Researcher: The binder covers a mixed surface on its target, the DUF6922 domain-containing protein from Echinicola: helices lined with arginine, glutamate and tyrosine, next to loops that present tryptophan, aspartate and leucine. The structures and binding outcomes we discuss are all computed; none is a laboratory measurement. The binder is a minibinder of 86 residues.

Target sequence: MKPIKSNTTYPNLPQRLFWDFDFDKLDWDKSYRTVIERVIERGTKTEWTEMTRYYGKNLIKSTLKNEINYLPKYAIDLVEQNFGLKRTQLKCYKKTQSRHQHWL

Starting binder sequence: GEIRARLRIDPYLDEDGRIYWKYYVLAERGGEILYFSFETYDTKSSPLEILRKARKKAEKNREYVPDEEIEALDRLIKRLEELEAN

Predicted complex (target, then binder):
């Protein structure tokens, strides 16, 4: 459902991952899909730990299974290694296999 | 070497049911892969207009944005400008 609500601190994640946002107004709870995606794509080990502290493994895994449409292959590999998921469980992997996507 | 950049655009729904778009950029130089994304709620502007807005925002945040991401945005903008000129 909702991410952690009563915890003491928001994620300590850097503006560099979110340069396309108005960073001071970023809603960490509503934007969980994007935050999870950005950390998996470009985050350091410390940032992965911070993401996991704030959201919890269950929300991260559910988001990867059901809500993220694309990850590059290296990021899919990292998801398998770190969350015990198989790529066939991931929405992004299934969508890639459908051949409906186009790159310019 | 030269950067090659590719663009993918996908729709998403937020918690309130509003549609937003994610722009994914895959950039490659000499076998090294750089991947990044940005997003927008702007459903009215063309992809070219969105790339231009993203490029402008990236410039305002230049200290946080790798040069390769800027180059990739510039390559995509130029390519789309050429397609529209036809």
């Amino acid at each position: 459902m909702k991410p952690i609500k009563s915890n003491t601190t928001y994620p300590n994640l850097p503006q560099r991952l979110f340069w396309d946002f108005d960073f001071d107004k970023l809603d960490w709870d509503k934007s969980y899909r994007t935050v999870i995606e950005r950390v998996i794509e470009r985050g350091t080990k410390t940032e992965w730990t911070e993401m996991t502290r704030y959201y919890g493994k269950n929300l991260i895994k559910s988001t990867l299974k059901n809500e993220i449409n694309y990850l590059p292959k290296y990021a899919i590999d990292l998801v398998e290694q770190n969350f015990g998921l198989k790529r066939t469980q991931l929405k992004c992997y299934k969508k890639t296999q459908s051949r409906h996507q186009h790159w310019l | 070497g030269e950067i090659r950049a590719r663009l993918r655009i996908d729709p998403y729904l937020d918690e309130d049911g509003r549609i937003y778009w994610k722009y994914y950029v895959l950039a490659e130089r000499g076998g090294e892969i750089l991947y990044f994304s940005f997003e927008t709620y702007d459903t009215k502007s063309s992809p070219l207009e969105i790339l231009r807005k993203a490029r402008k925002k990236a410039e305002k945040n230049r200290e946080y944005v790798p040069d390769e991401e800027i180059e990739a945005l510039d390559r995509l903008i130029k390519r789309l400008e050429e397609l529209e000129a036809n």

Can p.Phe36Tyr, on the binder's strand 3, be regarded as beneficial for engagement of the target?

Modeller: No, it is predicted to be detrimental, so the starting design stays the running best. Binder Phe36 lies against target Trp19 and Arg42. Tyr36 keeps Trp19 and gains a hydrogen bond to target Asp20, but binder Phe38 loses Trp19 and the backbone of binder Glu39 loses its hydrogen bond to Asp20. The added hydroxyl probably suits this spot less well than a plain aromatic ring.

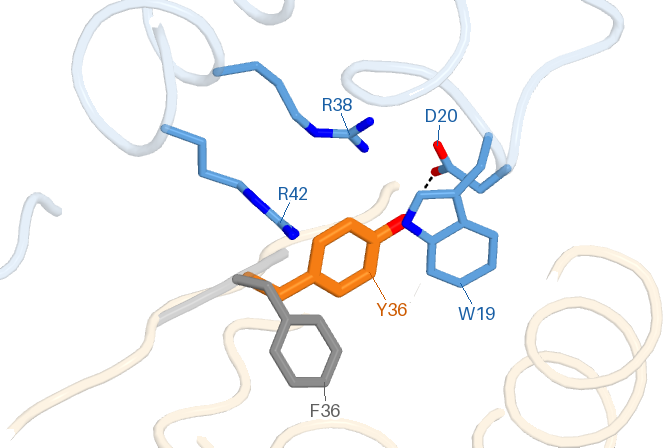
Close-up of p.Phe36Tyr, old side chain gray and new one orange, with target Trp19, Asp20, Arg38 and Arg42 in blue. Each close-up shows one of several predicted models, with close polar atoms joined by dashes; the text goes by what most predictions agree on, which may be fewer bonds.

Researcher: Classify the p.Glu68Trp variant, on helix 2 of the binder, as affinity-enhancing, affinity-reducing or neutral toward the target.

Modeller: Neutral, by prediction, and the running best is unchanged. Neither Glu68 nor Trp68 makes a steady contact with the target. Some contacts elsewhere disappear, including the salt bridge between binder Asp16 and target Lys30, yet the predicted binding hardly moves. A large aromatic side chain probably adds little where it has no target surface to meet.

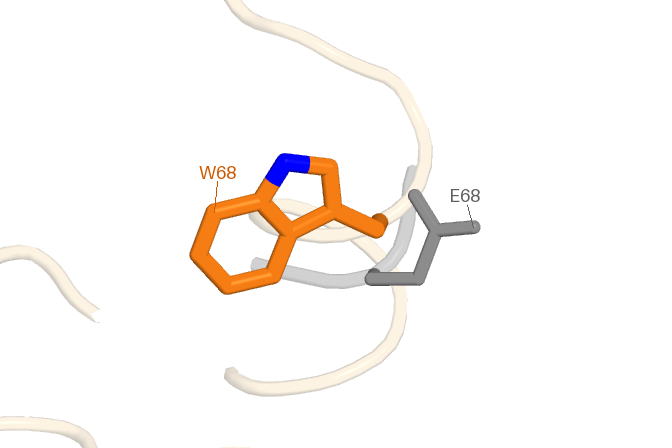
Close-up of p.Glu68Trp, with no target residue near enough to be drawn.

Researcher: What happens to binding if we go with p.Tyr20Glu, on strand 2?

Modeller: It gets much weaker in the prediction, and the change is not kept. Tyr20 only grazes target Arg33 and Thr34, and the model finds no reliable placement for the variant. The contacts don't explain so large a loss; a glutamate near an arginine might even have looked attractive on charge alone.

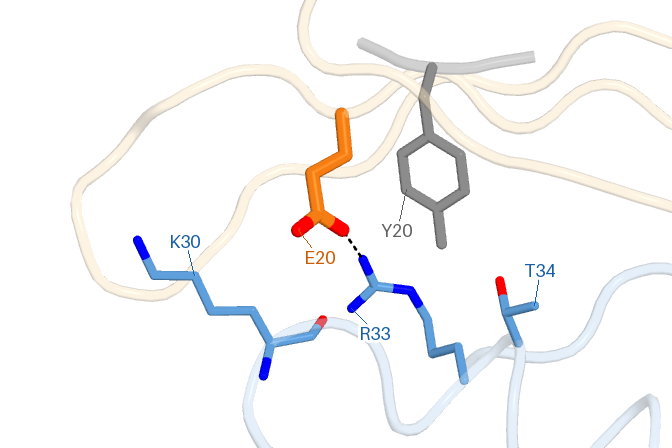
Close-up of p.Tyr20Glu, with target Lys30, Arg33 and Thr34.

Researcher: Can p.Arg6Met, on strand 1, be regarded as beneficial?

Modeller: No, it is predicted to be inconsequential, and the running best stands. Arg6 rests against target Trp103, while Met6 has no steady contact. Binder Leu7 also loses its backbone pairing with target Leu104, and binder Arg8 loses Trp103. Since the outcome barely shifts, the Arg6 contact probably contributes little.

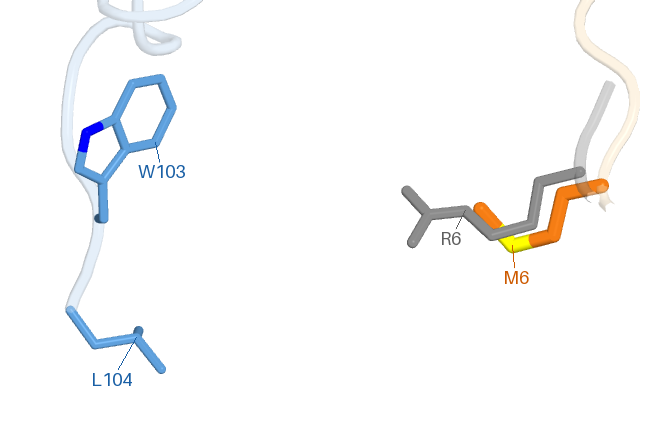
Close-up of p.Arg6Met, with target Trp103 and Leu104.

Researcher: Classify p.Asp10Glu/p.Tyr20Leu, which pairs a strand 1 change with one on strand 2.

Modeller: Affinity-enhancing, as predicted, and both changes carry forward into a new running best. Asp10 lightly meets target Tyr70, whereas Glu10 forms a salt bridge with target Arg99. Tyr20 has only slight contact with Arg33 and Thr34, and Leu20 has none that is steady. The new charge pairing may help, but the two changes come together, so neither can take the credit.

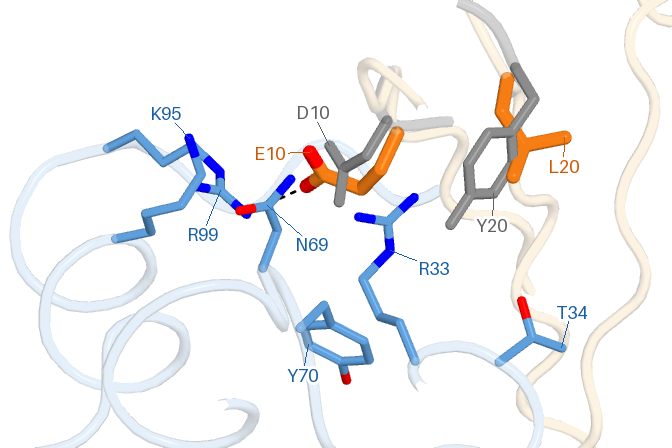
Close-up of p.Asp10Glu/p.Tyr20Leu, with target Arg33, Thr34, Asn69, Tyr70, Lys95 and Arg99.

Researcher: What happens to binding if we go with p.Phe36Tyr again, now on this new running best?

Modeller: Binding is predicted to get much weaker, so Phe36 stays. Tyr36 still lies against target Trp19 but gives up Arg42. Binder Tyr35 gains a hydrogen bond to target Glu37, while binder Tyr24 loses one to the same residue. As before, the likeliest reason is that a more polar ring is a poor substitute for phenylalanine here.

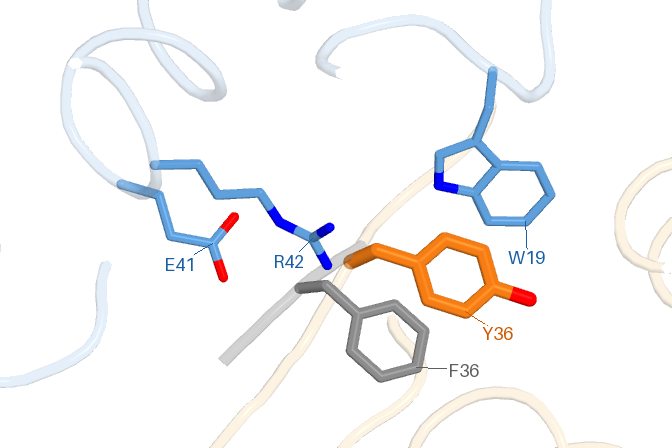
Close-up of p.Phe36Tyr on the updated design, with target Trp19, Glu41 and Arg42.

Researcher: Can p.Arg8Ser/p.Phe38Tyr, on strands 1 and 3, be regarded as beneficial?

Modeller: No, the pair is predicted to be detrimental and is set aside. Arg8 lies along target Tyr70 and Trp103, though close to the like charge of target Arg99. Ser8 keeps Tyr70, with a hydrogen bond, but loses Trp103. At position 38, Phe touches target Trp19 and Asp20, and Tyr keeps only Asp20. Serine is probably too short to replace the arginine's broad contact, though the share of each change is unknown.

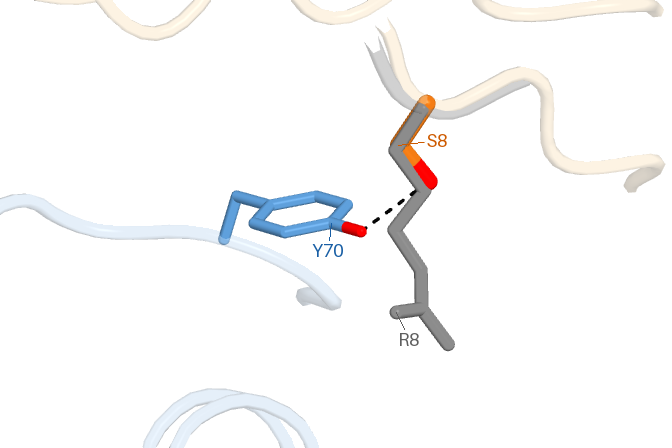
Close-up of p.Arg8Ser beside target Tyr70, with the old binder laid onto the new pose.

Researcher: Classify p.Leu7Val/p.Phe38His, again on strands 1 and 3.

Modeller: Strongly affinity-reducing, according to the prediction, and neither change is kept. Leu7 pairs with target Leu104 through the backbone and also covers it with its side chain, while Phe38 covers target Trp19 and Asp20. The variant has no dependable pose, so its new contacts can't be read. A smaller side chain at 7 and a more polar one at 38 may both cost nonpolar contact.

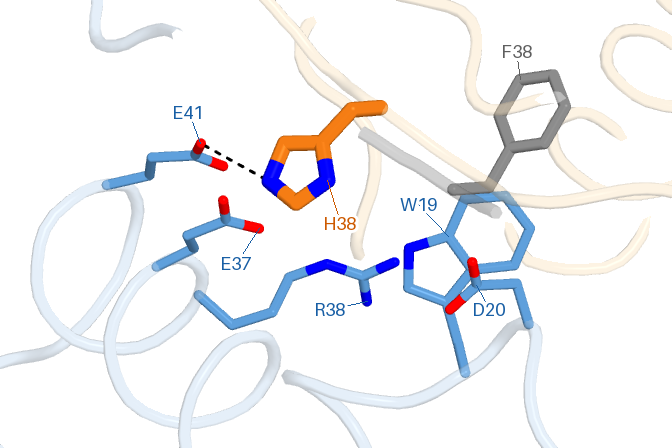
Close-up of p.Phe38His, with target Trp19, Asp20, Glu37, Arg38 and Glu41.

Researcher: What happens to binding if we go with p.Tyr12His/p.Val65Ser, on strand 1 and in a loop?

Modeller: It becomes much weaker in the prediction, and the running best holds. Tyr12 nestles against target Ile68 and Asn69, and its side chain hydrogen-bonds to the backbone of Asn69. Val65 touches target Trp19. The replacements can't be placed with confidence. Serine is smaller and more polar than valine, probably a poor match for tryptophan, but the loss can't be divided between the two.

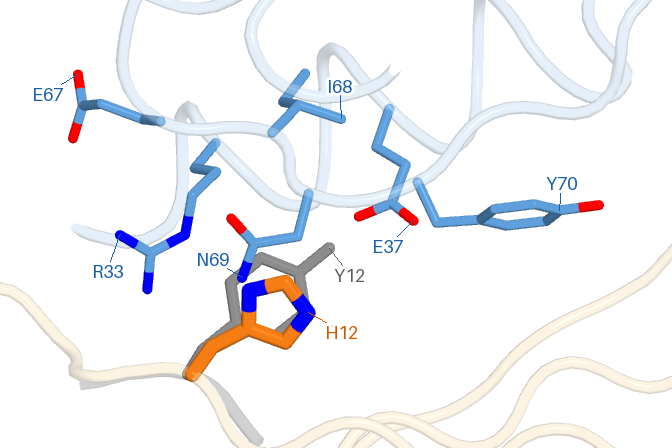
Close-up of p.Tyr12His, laid onto the earlier design's pose, with target Arg33, Glu37, Glu67, Ile68, Asn69 and Tyr70.

Researcher: Can p.Lys22Tyr/p.Tyr35Glu, on strands 2 and 3, be regarded as beneficial?

Modeller: No, it is predicted to be highly detrimental, and the running best is untouched. Lys22 has a salt bridge with target Glu37 and a hydrogen bond to target Thr34. Tyr35 spreads over target Glu41, Tyr70, Pro72 and Tyr74. No trustworthy pose emerges for the variant. Charge offers a likely reason: the pair removes a positive side chain and adds a negative one facing an acidic patch.

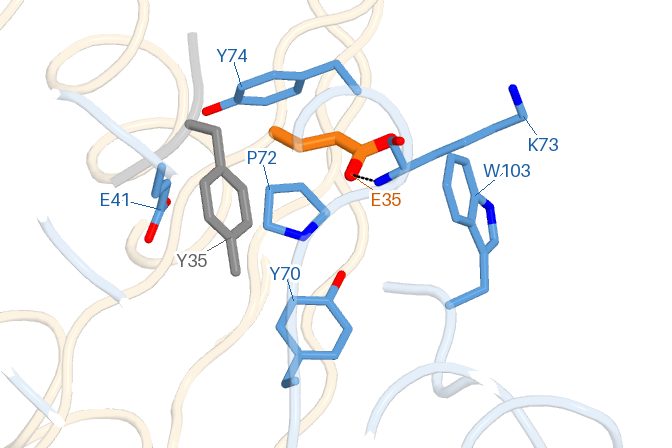
Close-up of p.Tyr35Glu, with target Glu41, Tyr70, Pro72, Lys73, Tyr74 and Trp103.

Researcher: Classify p.Tyr12Ile/p.Glu69Arg, on strand 1 and helix 2.

Modeller: Affinity-reducing, by prediction, so both original residues remain. Ile12 keeps only a faint contact with target Asn69 and loses the hydrogen bond to its backbone. Glu69 has a salt bridge with target Arg42 and a hydrogen bond to target Trp19; Arg69 instead sits against Arg42 with the same charge. That repulsion probably hurts, as may the missing tyrosine hydroxyl, but the variant doesn't separate them.

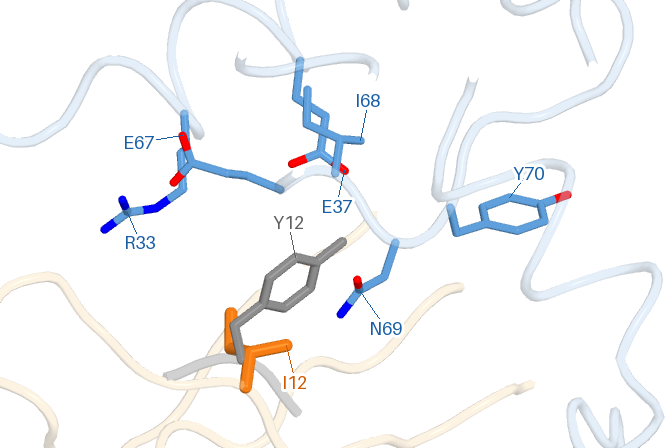
Close-up of p.Tyr12Ile, with target Arg33, Glu37, Glu67, Ile68, Asn69 and Tyr70.

Researcher: What happens to binding if we go with p.Leu26Glu/p.Arg79Leu, on strand 2 and helix 2?

Modeller: It improves in the prediction, and both changes join the running best. The contacts don't explain why. Leu26 covers target Trp103, which Glu26 merely brushes. The side chain of Arg79 hydrogen-bonds to the backbone of target Leu104, and Leu79 has no steady contact. The gain belongs to the pair.

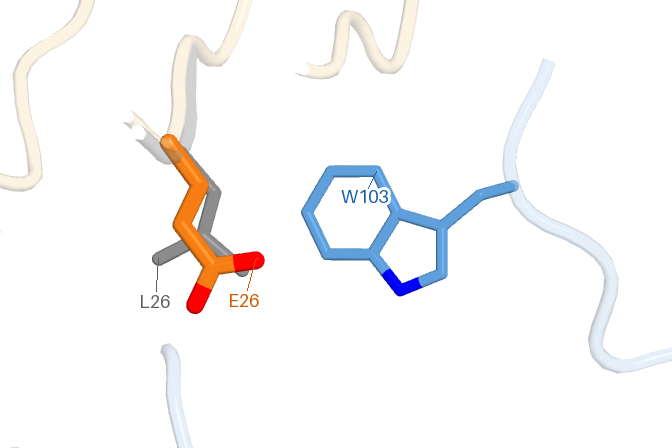
Close-up of p.Leu26Glu, with target Trp103.

Researcher: Can p.Glu26Tyr/p.Phe36Tyr, on strands 2 and 3, be regarded as beneficial?

Modeller: No, it is predicted to be severely detrimental, and Glu26 and Phe36 stay. Glu26 has only a light contact with target Trp103, and Phe36 lies against target Trp19 and Arg42. The variant's pose is too uncertain to show what replaces them. The tyrosine at 36 probably contributes to the loss, given its record alone; the effect of Tyr26 remains unknown.

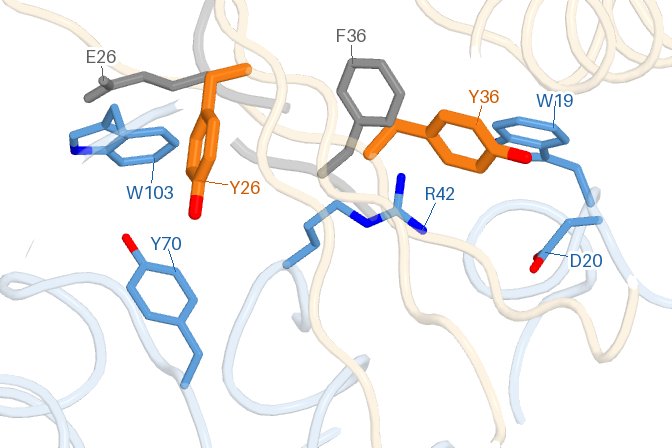
Close-up of p.Glu26Tyr/p.Phe36Tyr, laid onto the earlier design's pose, with target Trp19, Asp20, Arg42, Tyr70 and Trp103.

Researcher: Classify the p.Tyr24Ser variant, on strand 2.

Modeller: Affinity-enhancing, as modelled, and Ser24 enters the running best. Tyr24 hydrogen-bonds to target Glu37 and lies against Glu37 and Tyr70; Ser24 only skims Tyr70 and Trp103. Meanwhile, binder Lys22 picks up a salt bridge with target Glu41, and binder Glu15 a hydrogen bond to target Tyr32. The extra charge pairing at Lys22 may outweigh what the tyrosine gives up.

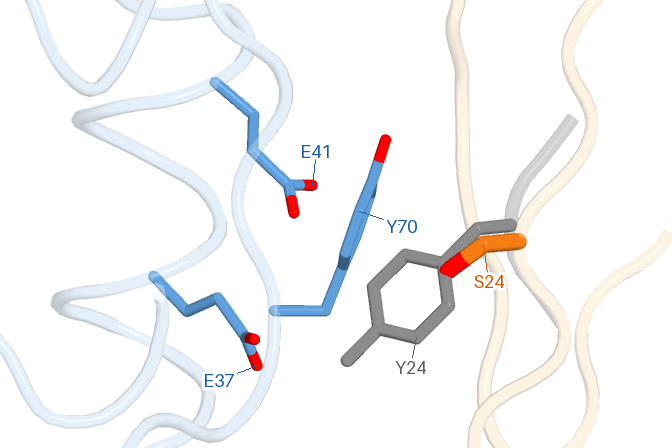
Close-up of p.Tyr24Ser, with target Glu37, Glu41 and Tyr70.

Researcher: What happens to binding if we go with p.Tyr12Phe/p.Ser24Asn, on strands 1 and 2?

Modeller: Binding is predicted to get weaker, so Tyr12 and Ser24 remain. Tyr12 touches target Arg33 and Asn69 and hydrogen-bonds to the backbone of Asn69. Phe12 keeps Arg33 alone. Asn24 gains contact with target Trp103, but binder Lys22 loses its hydrogen bond to the backbone of target Tyr70. Phenylalanine lacks the hydroxyl needed for the Asn69 bond, a plausible part of the loss, though Asn24 may share it.

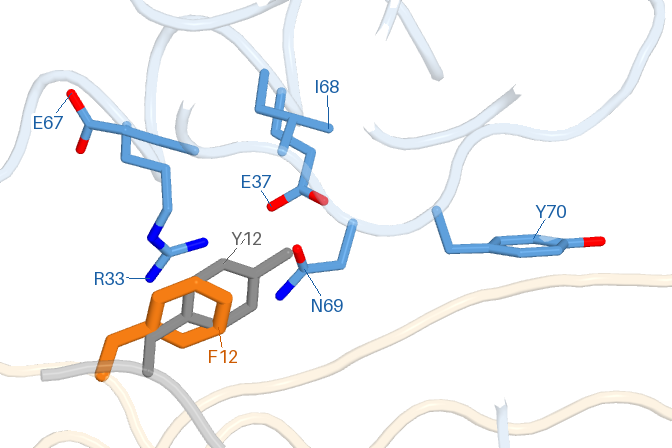
Close-up of p.Tyr12Phe, with target Arg33, Glu37, Glu67, Ile68, Asn69 and Tyr70.

Researcher: Can p.Phe36Tyr/p.Ala58Val, on strand 3 and helix 1, be regarded as beneficial?

Modeller: No, it is predicted to be strongly detrimental, and neither change is adopted. Phe36 now has only slight contact with target Arg42. Tyr36 touches Arg42 and Trp19 and hydrogen-bonds to Trp19, while Ala58 and Val58 both meet Trp19. Losses elsewhere include the salt bridge from binder Asp16 to target Lys30. The local contacts look richer, so they don't explain the result, and the part played by Val58 is unclear.

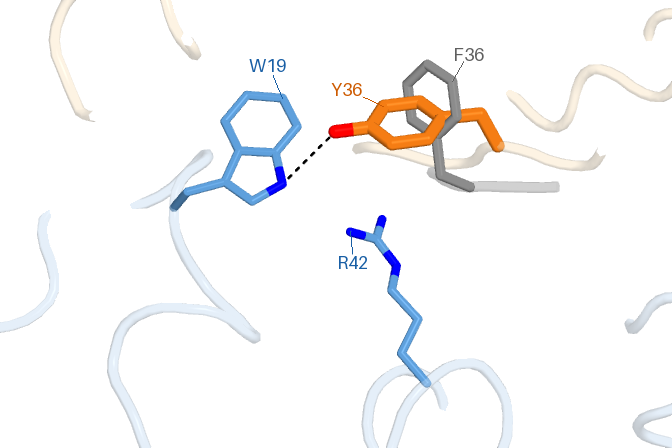
Close-up of p.Phe36Tyr, with target Trp19 and Arg42.

Researcher: Which design stands at the end, and what does this target want from a binder?

Modeller: The overall best is the starting design with p.Asp10Glu/p.Tyr20Leu/p.Tyr24Ser/p.Leu26Glu/p.Arg79Leu, predicted to bind far better than the start.

Final binder sequence: GEIRARLRIEPYLDEDGRILWKYSVEAERGGEILYFSFETYDTKSSPLEILRKARKKAEKNREYVPDEEIEALDRLIKLLEELEAN

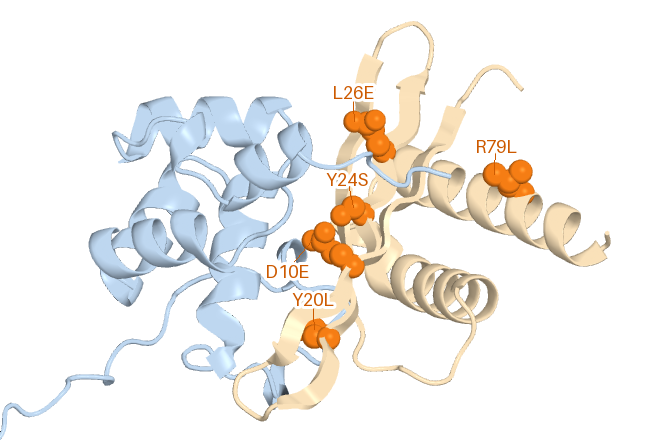
The whole final complex, target pale blue and binder pale orange, with the side chains that differ from the start as orange spheres.

Modeller: The predictions favor a plain aromatic ring at binder position 36, near target Trp19 and Arg42: tyrosine loses there every time, alone or in company. They also favor tyrosine at 12, where it can both touch target Asn69 and hydrogen-bond to its backbone. Histidine, isoleucine and phenylalanine all do worse, though each arrives with a second change.

Around target Trp19, the best design keeps Phe38, Ala58 and Val65, all nonpolar. At the target's far end, Leu7 meets Leu104. Replacements at these positions appear only in losing pairs, so the case for each is suggestive.

Charge should complement the target: Lys22 toward Glu37 and Glu41, Asp16 toward Lys30, Glu69 toward Arg42. Putting arginine at 69, or removing Lys22 while placing glutamate at 35, accompanies predicted losses. Yet opposite charge is no guarantee, since glutamate at 20 fares badly near Arg33; leucine is accepted there alongside Glu10.

More contact isn't always better, either. Serine at 24 beats tyrosine on its own, and Glu26 with Leu79 improves the prediction despite lost contacts. Positions 6 and 68 look tolerant, at least in the starting design. What the predictions advise against most clearly is a tyrosine at 36 or a glutamate at 20.